# Mutating a nanobody against a YHS domain protein

Target, a YHS domain protein from a Saprospiraceae bacterium: MHRLIYLISGLSFTMSLSFCQTSAEADFKKLNVDKNHLALRGYDPVSYFHQGPVQGNPNWTAIHAGITYLFVSGANRDTFALHPEKYVPAYGGWCAYAMSLKGQKVEVDPLTYKIVEGRLLLFYNKRATNTLKLWNQLPDPEFELLNKADDYWKKIQQDH

Starting nanobody, numbered sequentially along the chain: QVKLQESGGGLVQPGESLTLSCAVSVRISSFNIVGWYRQAPGKQREMVASIYNDGTTGYLDSVKGRFTVSRDNTKNTVKLQMNSLKPEDTAIYYCNALRLDGRKIEQYWGQGTQVTVSS

Folding the sequences together gives this model.
Amino acid sequence: MHRLIYLISGLSFTMSLSFCQTSAEADFKKLNVDKNHLALRGYDPVSYFHQGPVQGNPNWTAIHAGITYLFVSGANRDTFALHPEKYVPAYGGWCAYAMSLKGQKVEVDPLTYKIVEGRLLLFYNKRATNTLKLWNQLPDPEFELLNKADDYWKKIQQDH
Amino acid sequence: QVKLQESGGGLVQPGESLTLSCAVSVRISSFNIVGWYRQAPGKQREMVASIYNDGTTGYLDSVKGRFTVSRDNTKNTVKLQMNSLKPEDTAIYYCNALRLDGRKIEQYWGQGTQVTVSS
Repeated sequence: MHRLIYLISGLSFTMSLSFCQTSAEADFKKLNVDKNHLALRGYDPVSYFHQGPVQGNPNWTAIHAGITYLFVSGANRDTFALHPEKYVPAYGGWCAYAMSLKGQKVEVDPLTYKIVEGRLLLFYNKRATNTLKLWNQLPDPEFELLNKADDYWKKIQQDH
Repeated sequence: QVKLQESGGGLVQPGESLTLSCAVSVRISSFNIVGWYRQAPGKQREMVASIYNDGTTGYLDSVKGRFTVSRDNTKNTVKLQMNSLKPEDTAIYYCNALRLDGRKIEQYWGQGTQVTVSS
């Protein structure tokens, strides 16, 4: 949801327009980004699809849907800009395992990931718990896990 | 803090049955999933059976129809009934409990109990 502030000068009244949390800010509360709307803790989203995640450089930046991404190179930034939907993490960047289990937004380790059907999935990896390992051990077919996570994520995106 | 303690392992002949039990030191209903893993020598730990807080269950394909997981929320126990045991079921069996806590995951393991099915 998006609201504008208008200041009307020349008339003897003040219109107080609150900046509602912009639709981008409301969406950001649903997303795994920091206070500056940086995704992936600054890891390069394109790098995941090649040689694995590498920390991006602030000199190469792109903004997509209000989210900031950093890149190791201008080439990766330009690749991202052409097709951002190919490289953005699934489920808002939240843990895919927890999303499939209960639709809960659980933090992730940017280095713990899997590319599944061209999608970047991220996982929790802390305190001897690695949900990528748990994901791979589930008896369910992987496409069913994806369907569960997709359904939960859709519900989260629709919740106001 | 949270403790999981397995019991019921042992040495059996092929075709025999065992019941594993896991005592949980806190309310078992506080976990999203509880269940059993096993690890044979030289192999990776694998999930054998799980039970979700809503009572649904999942099983490793090779144990479906032979193994049954259940829980007792009043006694805070998880059980694994293992029927028609085979030599390939020989492993250390671990009780496992997992819960989502805010933005984090808590996972707990027992020390394991040996199940040996003679060949």

All structures and mutation effects here come from computation rather than experiment.

## Step 1

Problem: The starting nanobody is the first baseline. What does N32D, in its CDR1, do?

Solution: Predicted affinity increases. N32 only grazes target L101 and K102, whereas D32 rests against both and forms a salt bridge with K102. Aspartate is about the size of asparagine, so the gain probably comes from placing a negative charge beside the lysine. D32 joins the baseline.

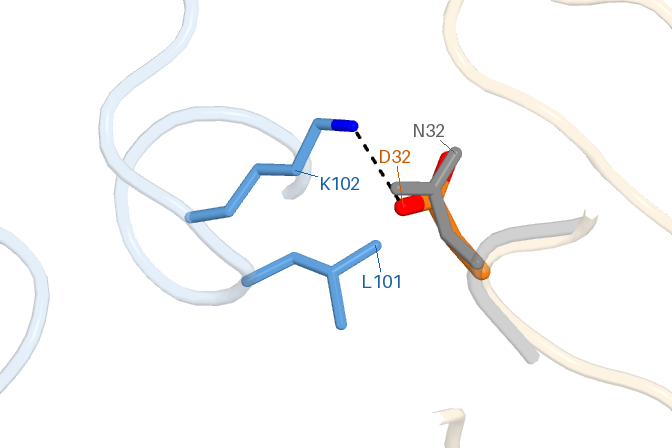
N32D beside target L101 and K102, with the old side chain gray, the new one orange and target residues blue. Throughout, dashed lines are the polar contacts of just the one model drawn; the description keeps to bonds found in a majority of the models.

## Step 2

Problem: How does the binder fare with G102A in CDR3?

Solution: It is predicted to bind far worse. Glycine and alanine both make a backbone hydrogen bond to target Q104, so the contacts do not explain the loss. The baseline keeps G102.

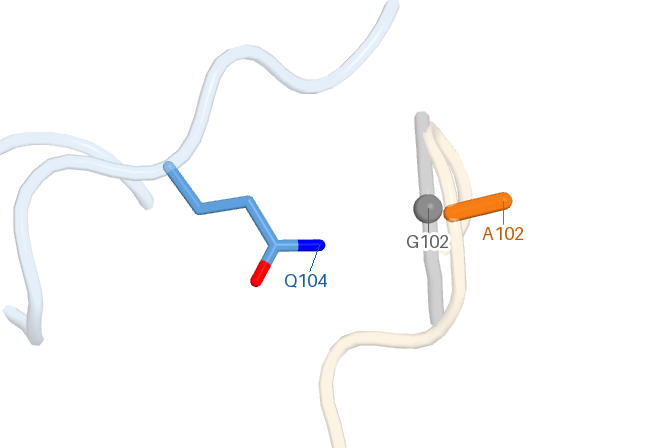
G102A beside target Q104.

## Step 3

Problem: What happens when Y52H and G58S in CDR2 are combined with L98T in CDR3?

Solution: The combination is expected to hurt. H52 and S58 each hydrogen-bond to target D140, but position 52 gives up tyrosine's packing against target L101 and L138, and T98 only brushes target Y97. Binder M47 also loses contact with target Q137, and binder Q107 its hydrogen bond to target T129. These losses may outweigh the new bonds, though no single mutation can be blamed. The baseline stands.

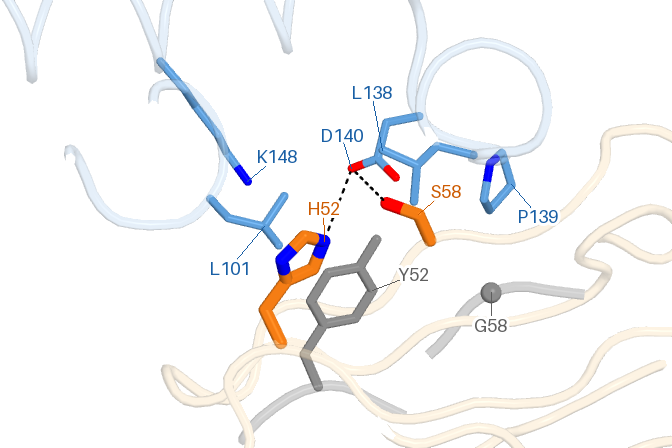
Y52H and G58S with target L101, L138, P139, D140 and K148.

## Step 4

Problem: What is the effect of an aromatic ring in CDR1, through D32Y?

Solution: Predicted affinity decreases sharply. Y32 still lies against target L101 and K102 and adds a hydrogen bond to the L101 backbone, but the salt bridge is gone. Binder M47 and L100 also lose contact with target Q137 and A98, respectively. A neutral ring seems a poor substitute for the charge, and D32 stays.

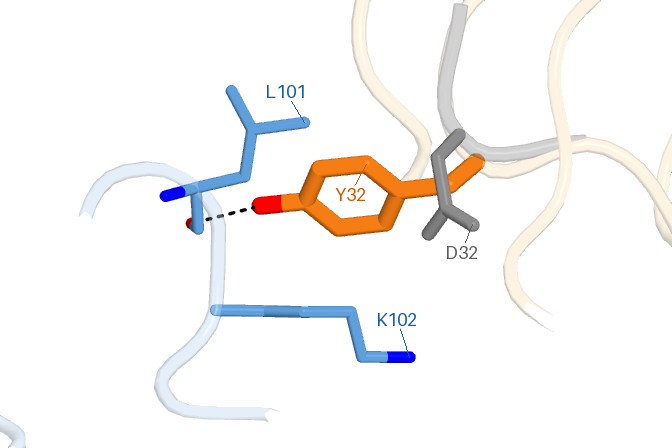
D32Y beside target L101 and K102.

## Step 5

Problem: How do I33L in CDR1, G58S in CDR2 and I105V in CDR3 perform together?

Solution: This variant is expected to be a stronger binder. Where G58 hardly reaches target P139, S58 sits against it and hydrogen-bonds to target D140, as binder Y52 now does too. V105 keeps target Y124 and T129 and exchanges V106 for T131, while binder L100 picks up V106. L33 touches target L101 more lightly than isoleucine does.

Hydroxyls suit a carboxylate such as D140, but G58S also appears in step 3, and the credit cannot be divided. All three mutations enter the baseline.

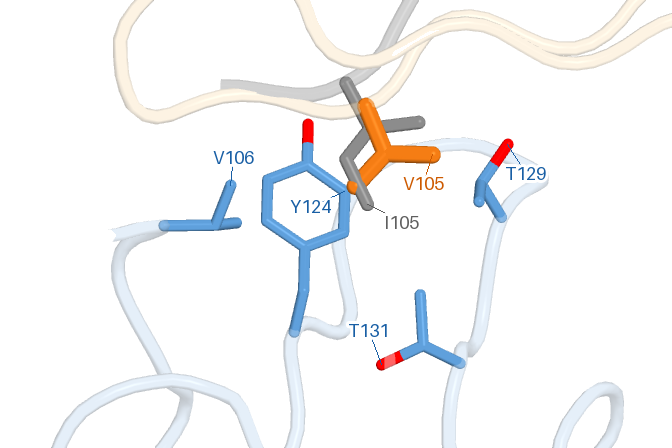
I105V among target V106, Y124, T129 and T131.

## Step 6

Problem: What does a negative charge in CDR2, from Y52E, do?

Solution: Predicted affinity is essentially unchanged. E52 stays against target L101 and trades tyrosine's hydrogen bond to target D140 for a salt bridge with target K148. One polar contact may simply replace the other. Y52 is retained.

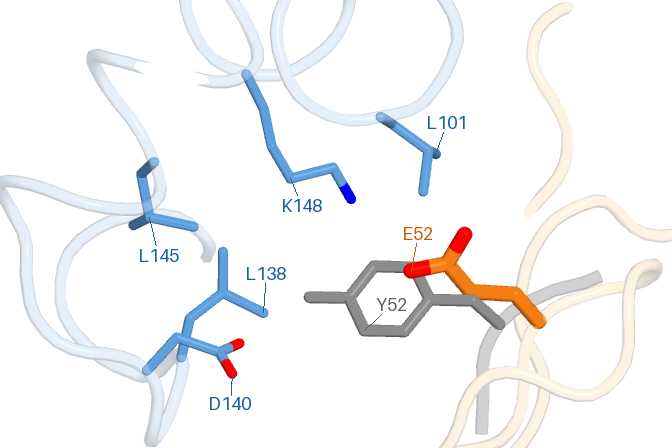
Y52E with target L101, L138, D140, L145 and K148.

## Step 7

Problem: How does CDR3 respond to G102P?

Solution: The variant is predicted to bind about as well as the baseline. The backbone hydrogen bond to target Q104 gives way to one with the backbone of target E107. Binder Y37 and V105 gain hydrogen bonds to target Q137 and Y124, respectively, while binder D32, L100 and R103 each lose some packing. G102 stays, but since rigid proline is tolerated, a need for glycine's flexibility is unlikely to explain step 2.

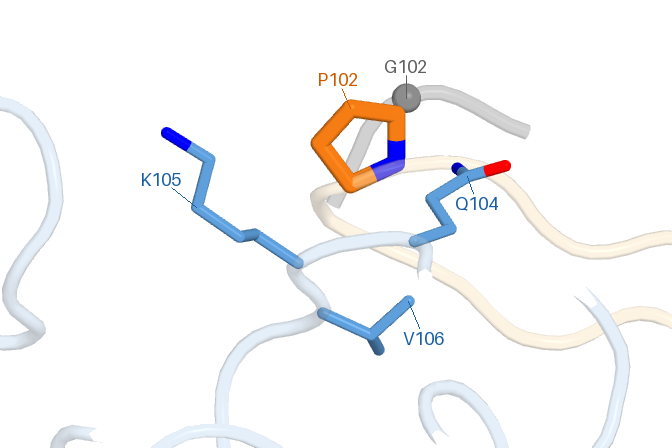
G102P near target Q104, K105 and V106.

## Step 8

Problem: What follows from S50F in CDR2 together with L98S and G102S in CDR3?

Solution: The result is expected to be a weaker binder. F50 finds no lasting contact, where serine skims target P139 and D140. S98 scarcely reaches target Y97, which leucine leans on, and S102 shifts its backbone bond from target Q104 to E107. Reduced hydrophobic contact at 98 is a plausible cause, but it is not isolated. None of the three is kept.

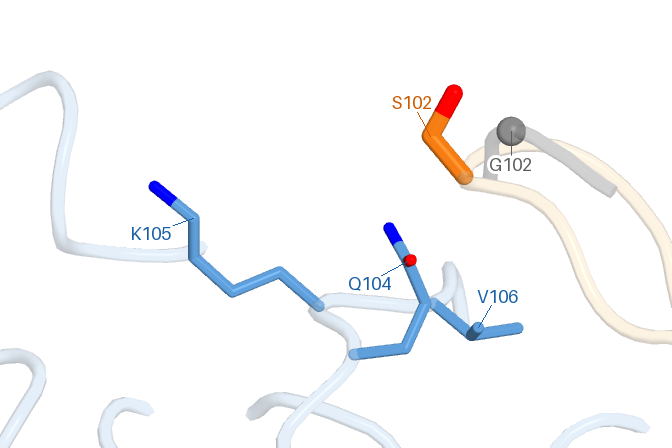
G102S near target Q104, K105 and V106.

## Step 9

Problem: What happens if D32N restores the original CDR1 residue?

Solution: The reversal is expected to hurt greatly. N32 keeps its contact with target L101 but loses both the packing and the salt bridge with target K102, and binder L100 slips off target V106. With side-chain shape nearly constant, this again points to the value of the charge. D32 remains.

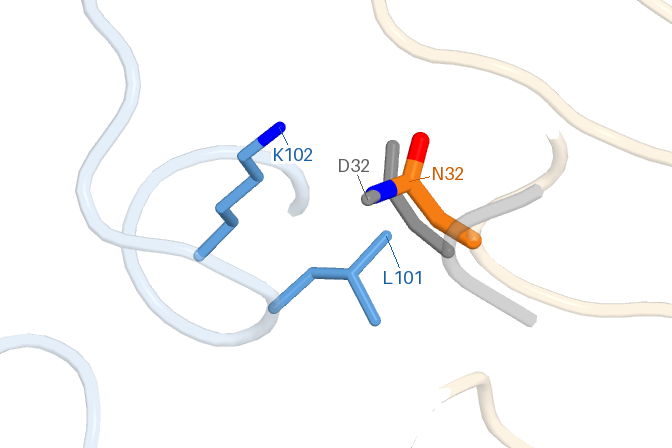
D32N beside target L101 and K102.

## Step 10

Problem: How does the design fare with S58V in CDR2 plus L100A and V105R in CDR3?

Solution: It is predicted to bind far worse, and no reliable bound arrangement emerges, so its contacts are unknown. Valine lacks the hydroxyl that S58 offers target D140. Alanine is much shorter than L100, which spans target A98, L101, K102, Q104 and V106. Arginine brings length and charge to where V105 nestles among target Y124, T129 and T131. Any of these could be responsible, and the baseline stands.

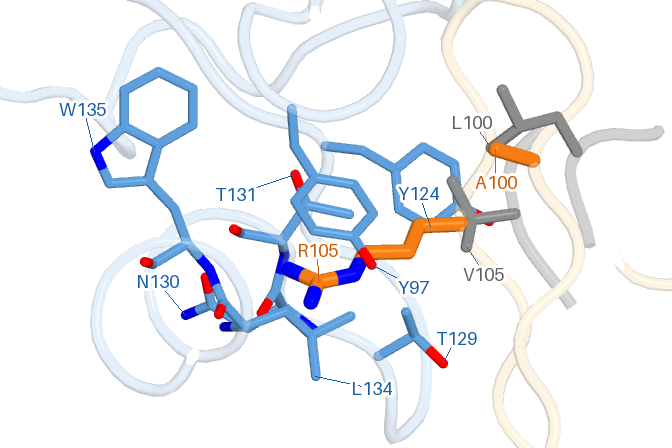
V105R and L100A, laid onto the baseline's pose, with target Y97, Y124, T129, N130, T131, L134 and W135.

## Step 11

Problem: What does a neutral amide in CDR2, from Y52Q, do?

Solution: It is expected neither to help nor to hurt. Q52 holds the contact with target L101 but drops the hydrogen bond to target D140, and binder D32 loses its own contact with L101. Neither the ring nor that bond appears essential. The baseline keeps Y52.

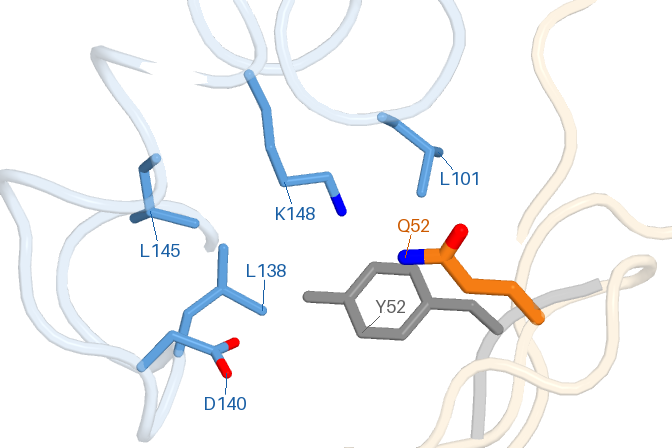
Y52Q with target L101, L138, D140, L145 and K148.

## Step 12

Problem: What is the outcome of D32W in CDR1 with D101L and G102Y in CDR3?

Solution: Predicted affinity decreases steeply. Like tyrosine in step 4, W32 lies against target L101 and K102 and bonds to the L101 backbone, but forms no salt bridge. The binder's new L101 and Y102 make only glancing contacts around target Q104 and K105, and the backbone bond from position 102 to Q104 disappears. The lost charge at 32 is a likely contributor, though not separable from the rest. All three are discarded.

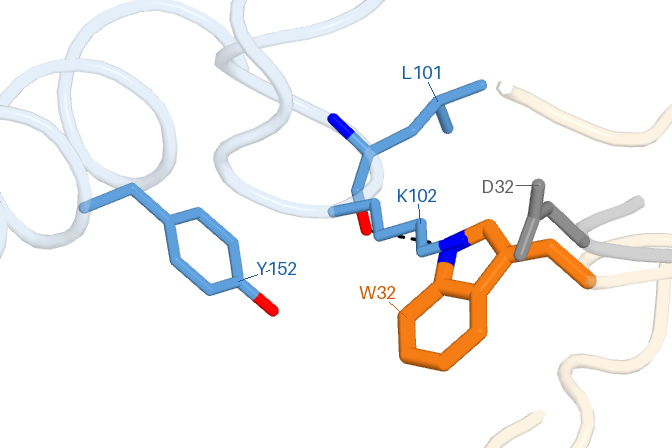
D32W with target L101, K102 and Y152.

## Step 13

Problem: What comes of swapping one isomer for another in CDR3, with L98I?

Solution: The mutation is expected to help. Leucine rests against target Y97, while isoleucine reaches both Y97 and L134, two helix residues. Its earlier branch point may fit this hydrophobic patch more closely. Binder framework residue Y37 also gains a hydrogen bond to target Q137, although binder L100 loses target V106. I98 is carried forward.

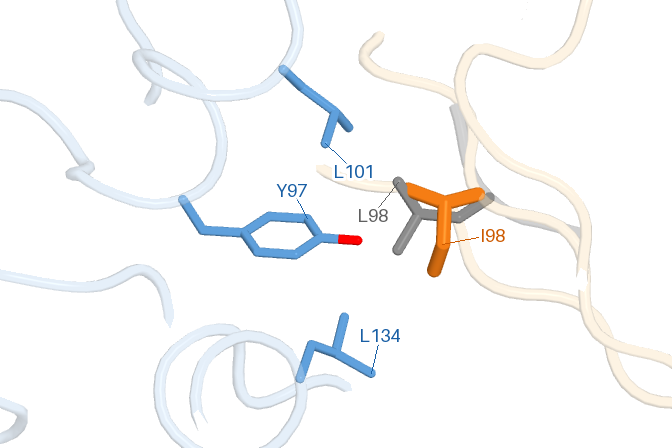
L98I with target Y97, L101 and L134.

## Step 14

Problem: What is the effect of removing a CDR2 hydroxyl with S50A?

Solution: Predicted affinity stays about level. S50 only skims target P139 and D140, and A50 has no consistent contact, so there seems to be little to lose. The baseline keeps S50.

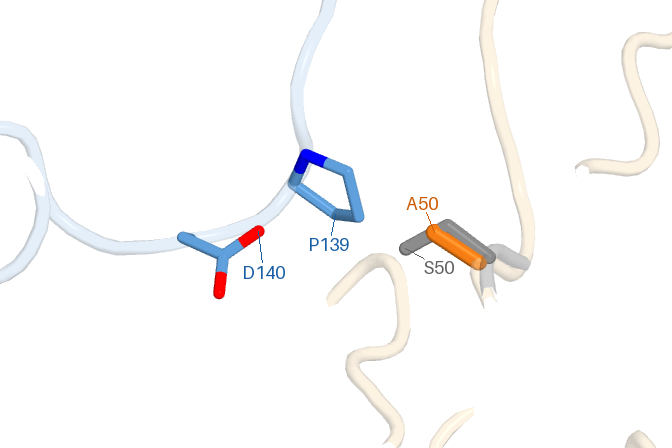
S50A near target P139 and D140.

## Step 15

Problem: How do D32S in CDR1, Y52K in CDR2 and I98V in CDR3 act together?

Solution: The variant is expected to be about as strong a binder as the baseline. S32 gives up the salt bridge with target K102, and V98 keeps target Y97 but not L134. K52, meanwhile, forms a salt bridge with target D140. This may offset the losses, but the contacts do not settle why removing D32 is tolerated here. The baseline is unchanged.

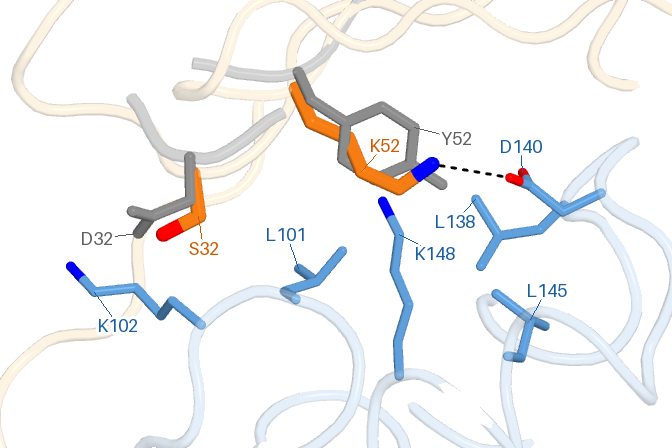
Y52K and D32S with target L101, K102, L138, D140, L145 and K148.

## Step 16

Problem: What do Y52R and T56G in CDR2 do alongside K104D in CDR3?

Solution: The design is predicted to bind neither better nor worse. R52 forms a salt bridge with target D140 but approaches the like-charged target K148. Position 56 has no stable contact either way. Binder K104 sits near the positive target K126 and R127, whereas D104 pairs with K126 and hydrogen-bonds to target Y124. Binder I98 loses target Y97, which may cancel the improved charge pairing. None is adopted.

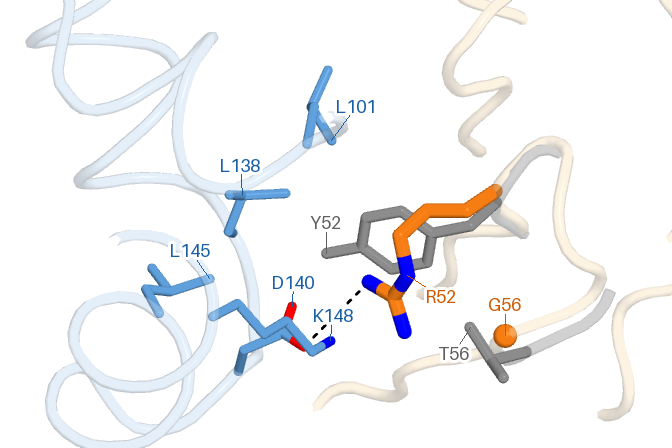
Y52R and T56G with target L101, L138, D140, L145 and K148.

## Step 17

Problem: What happens when D32E lengthens the CDR1 acid?

Solution: Predicted affinity holds roughly steady. E32 lies against target L101 and K102 and keeps the salt bridge, suggesting that charge matters more than exact length. D32 is retained.

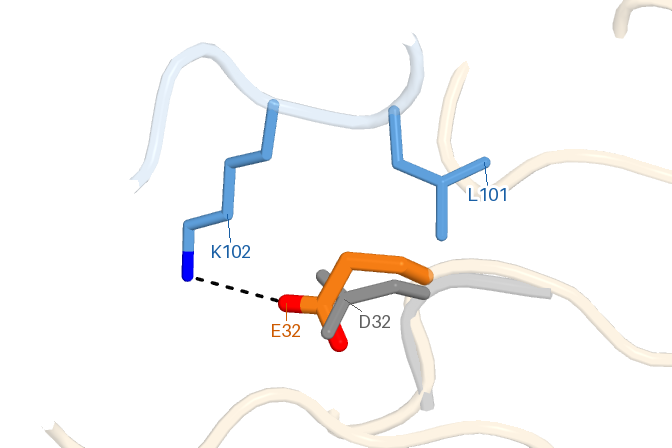
D32E beside target L101 and K102.

## What the predictions favor

The best design is the baseline from step 13, carrying N32D, I33L, G58S, L98I and I105V. It is predicted to bind far better than the starting nanobody, with a confidently modelled interface.

Final nanobody: QVKLQESGGGLVQPGESLTLSCAVSVRISSFDLVGWYRQAPGKQREMVASIYNDGTTSYLDSVKGRFTVSRDNTKNTVKLQMNSLKPEDTAIYYCNAIRLDGRKVEQYWGQGTQVTVSS

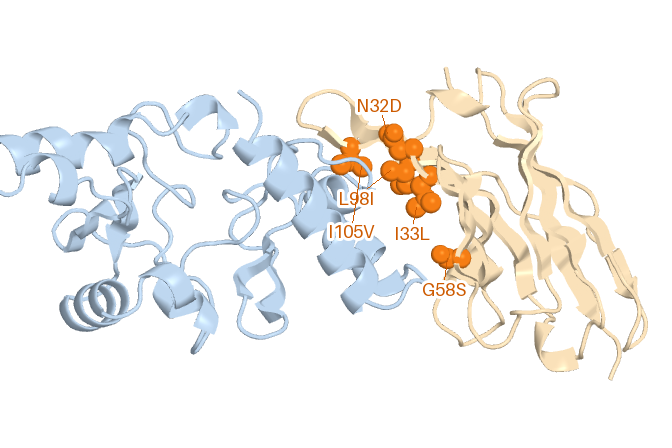
The final complex, with the target pale blue, the binder pale orange and side chains that differ from the start as orange spheres.

The predictions most clearly favor an acid, aspartate or glutamate, at binder position 32 facing target K102, and isoleucine at 98 against target Y97 and L134. With less direct evidence, they favor leucine at 100 across target A98, L101, K102 and Q104, a compact hydrophobic residue at 105 among target Y124, T129 and T131, and serine at 58 bonding to target D140. Binder framework residues Y37 and M47 complete the interface along target Q137 to P139.

Binder position 52 tolerates tyrosine or a long polar side chain that still reaches target L101. Position 102 accepts glycine or proline, and 50 accepts serine or alanine.

The predictions argue against asparagine or an aromatic ring at binder position 32, and against alanine at 102. Small polar residues at 98, alanine at 100, valine at 58 and arginine at 105 also merit caution, although each appears only in combination with other mutations.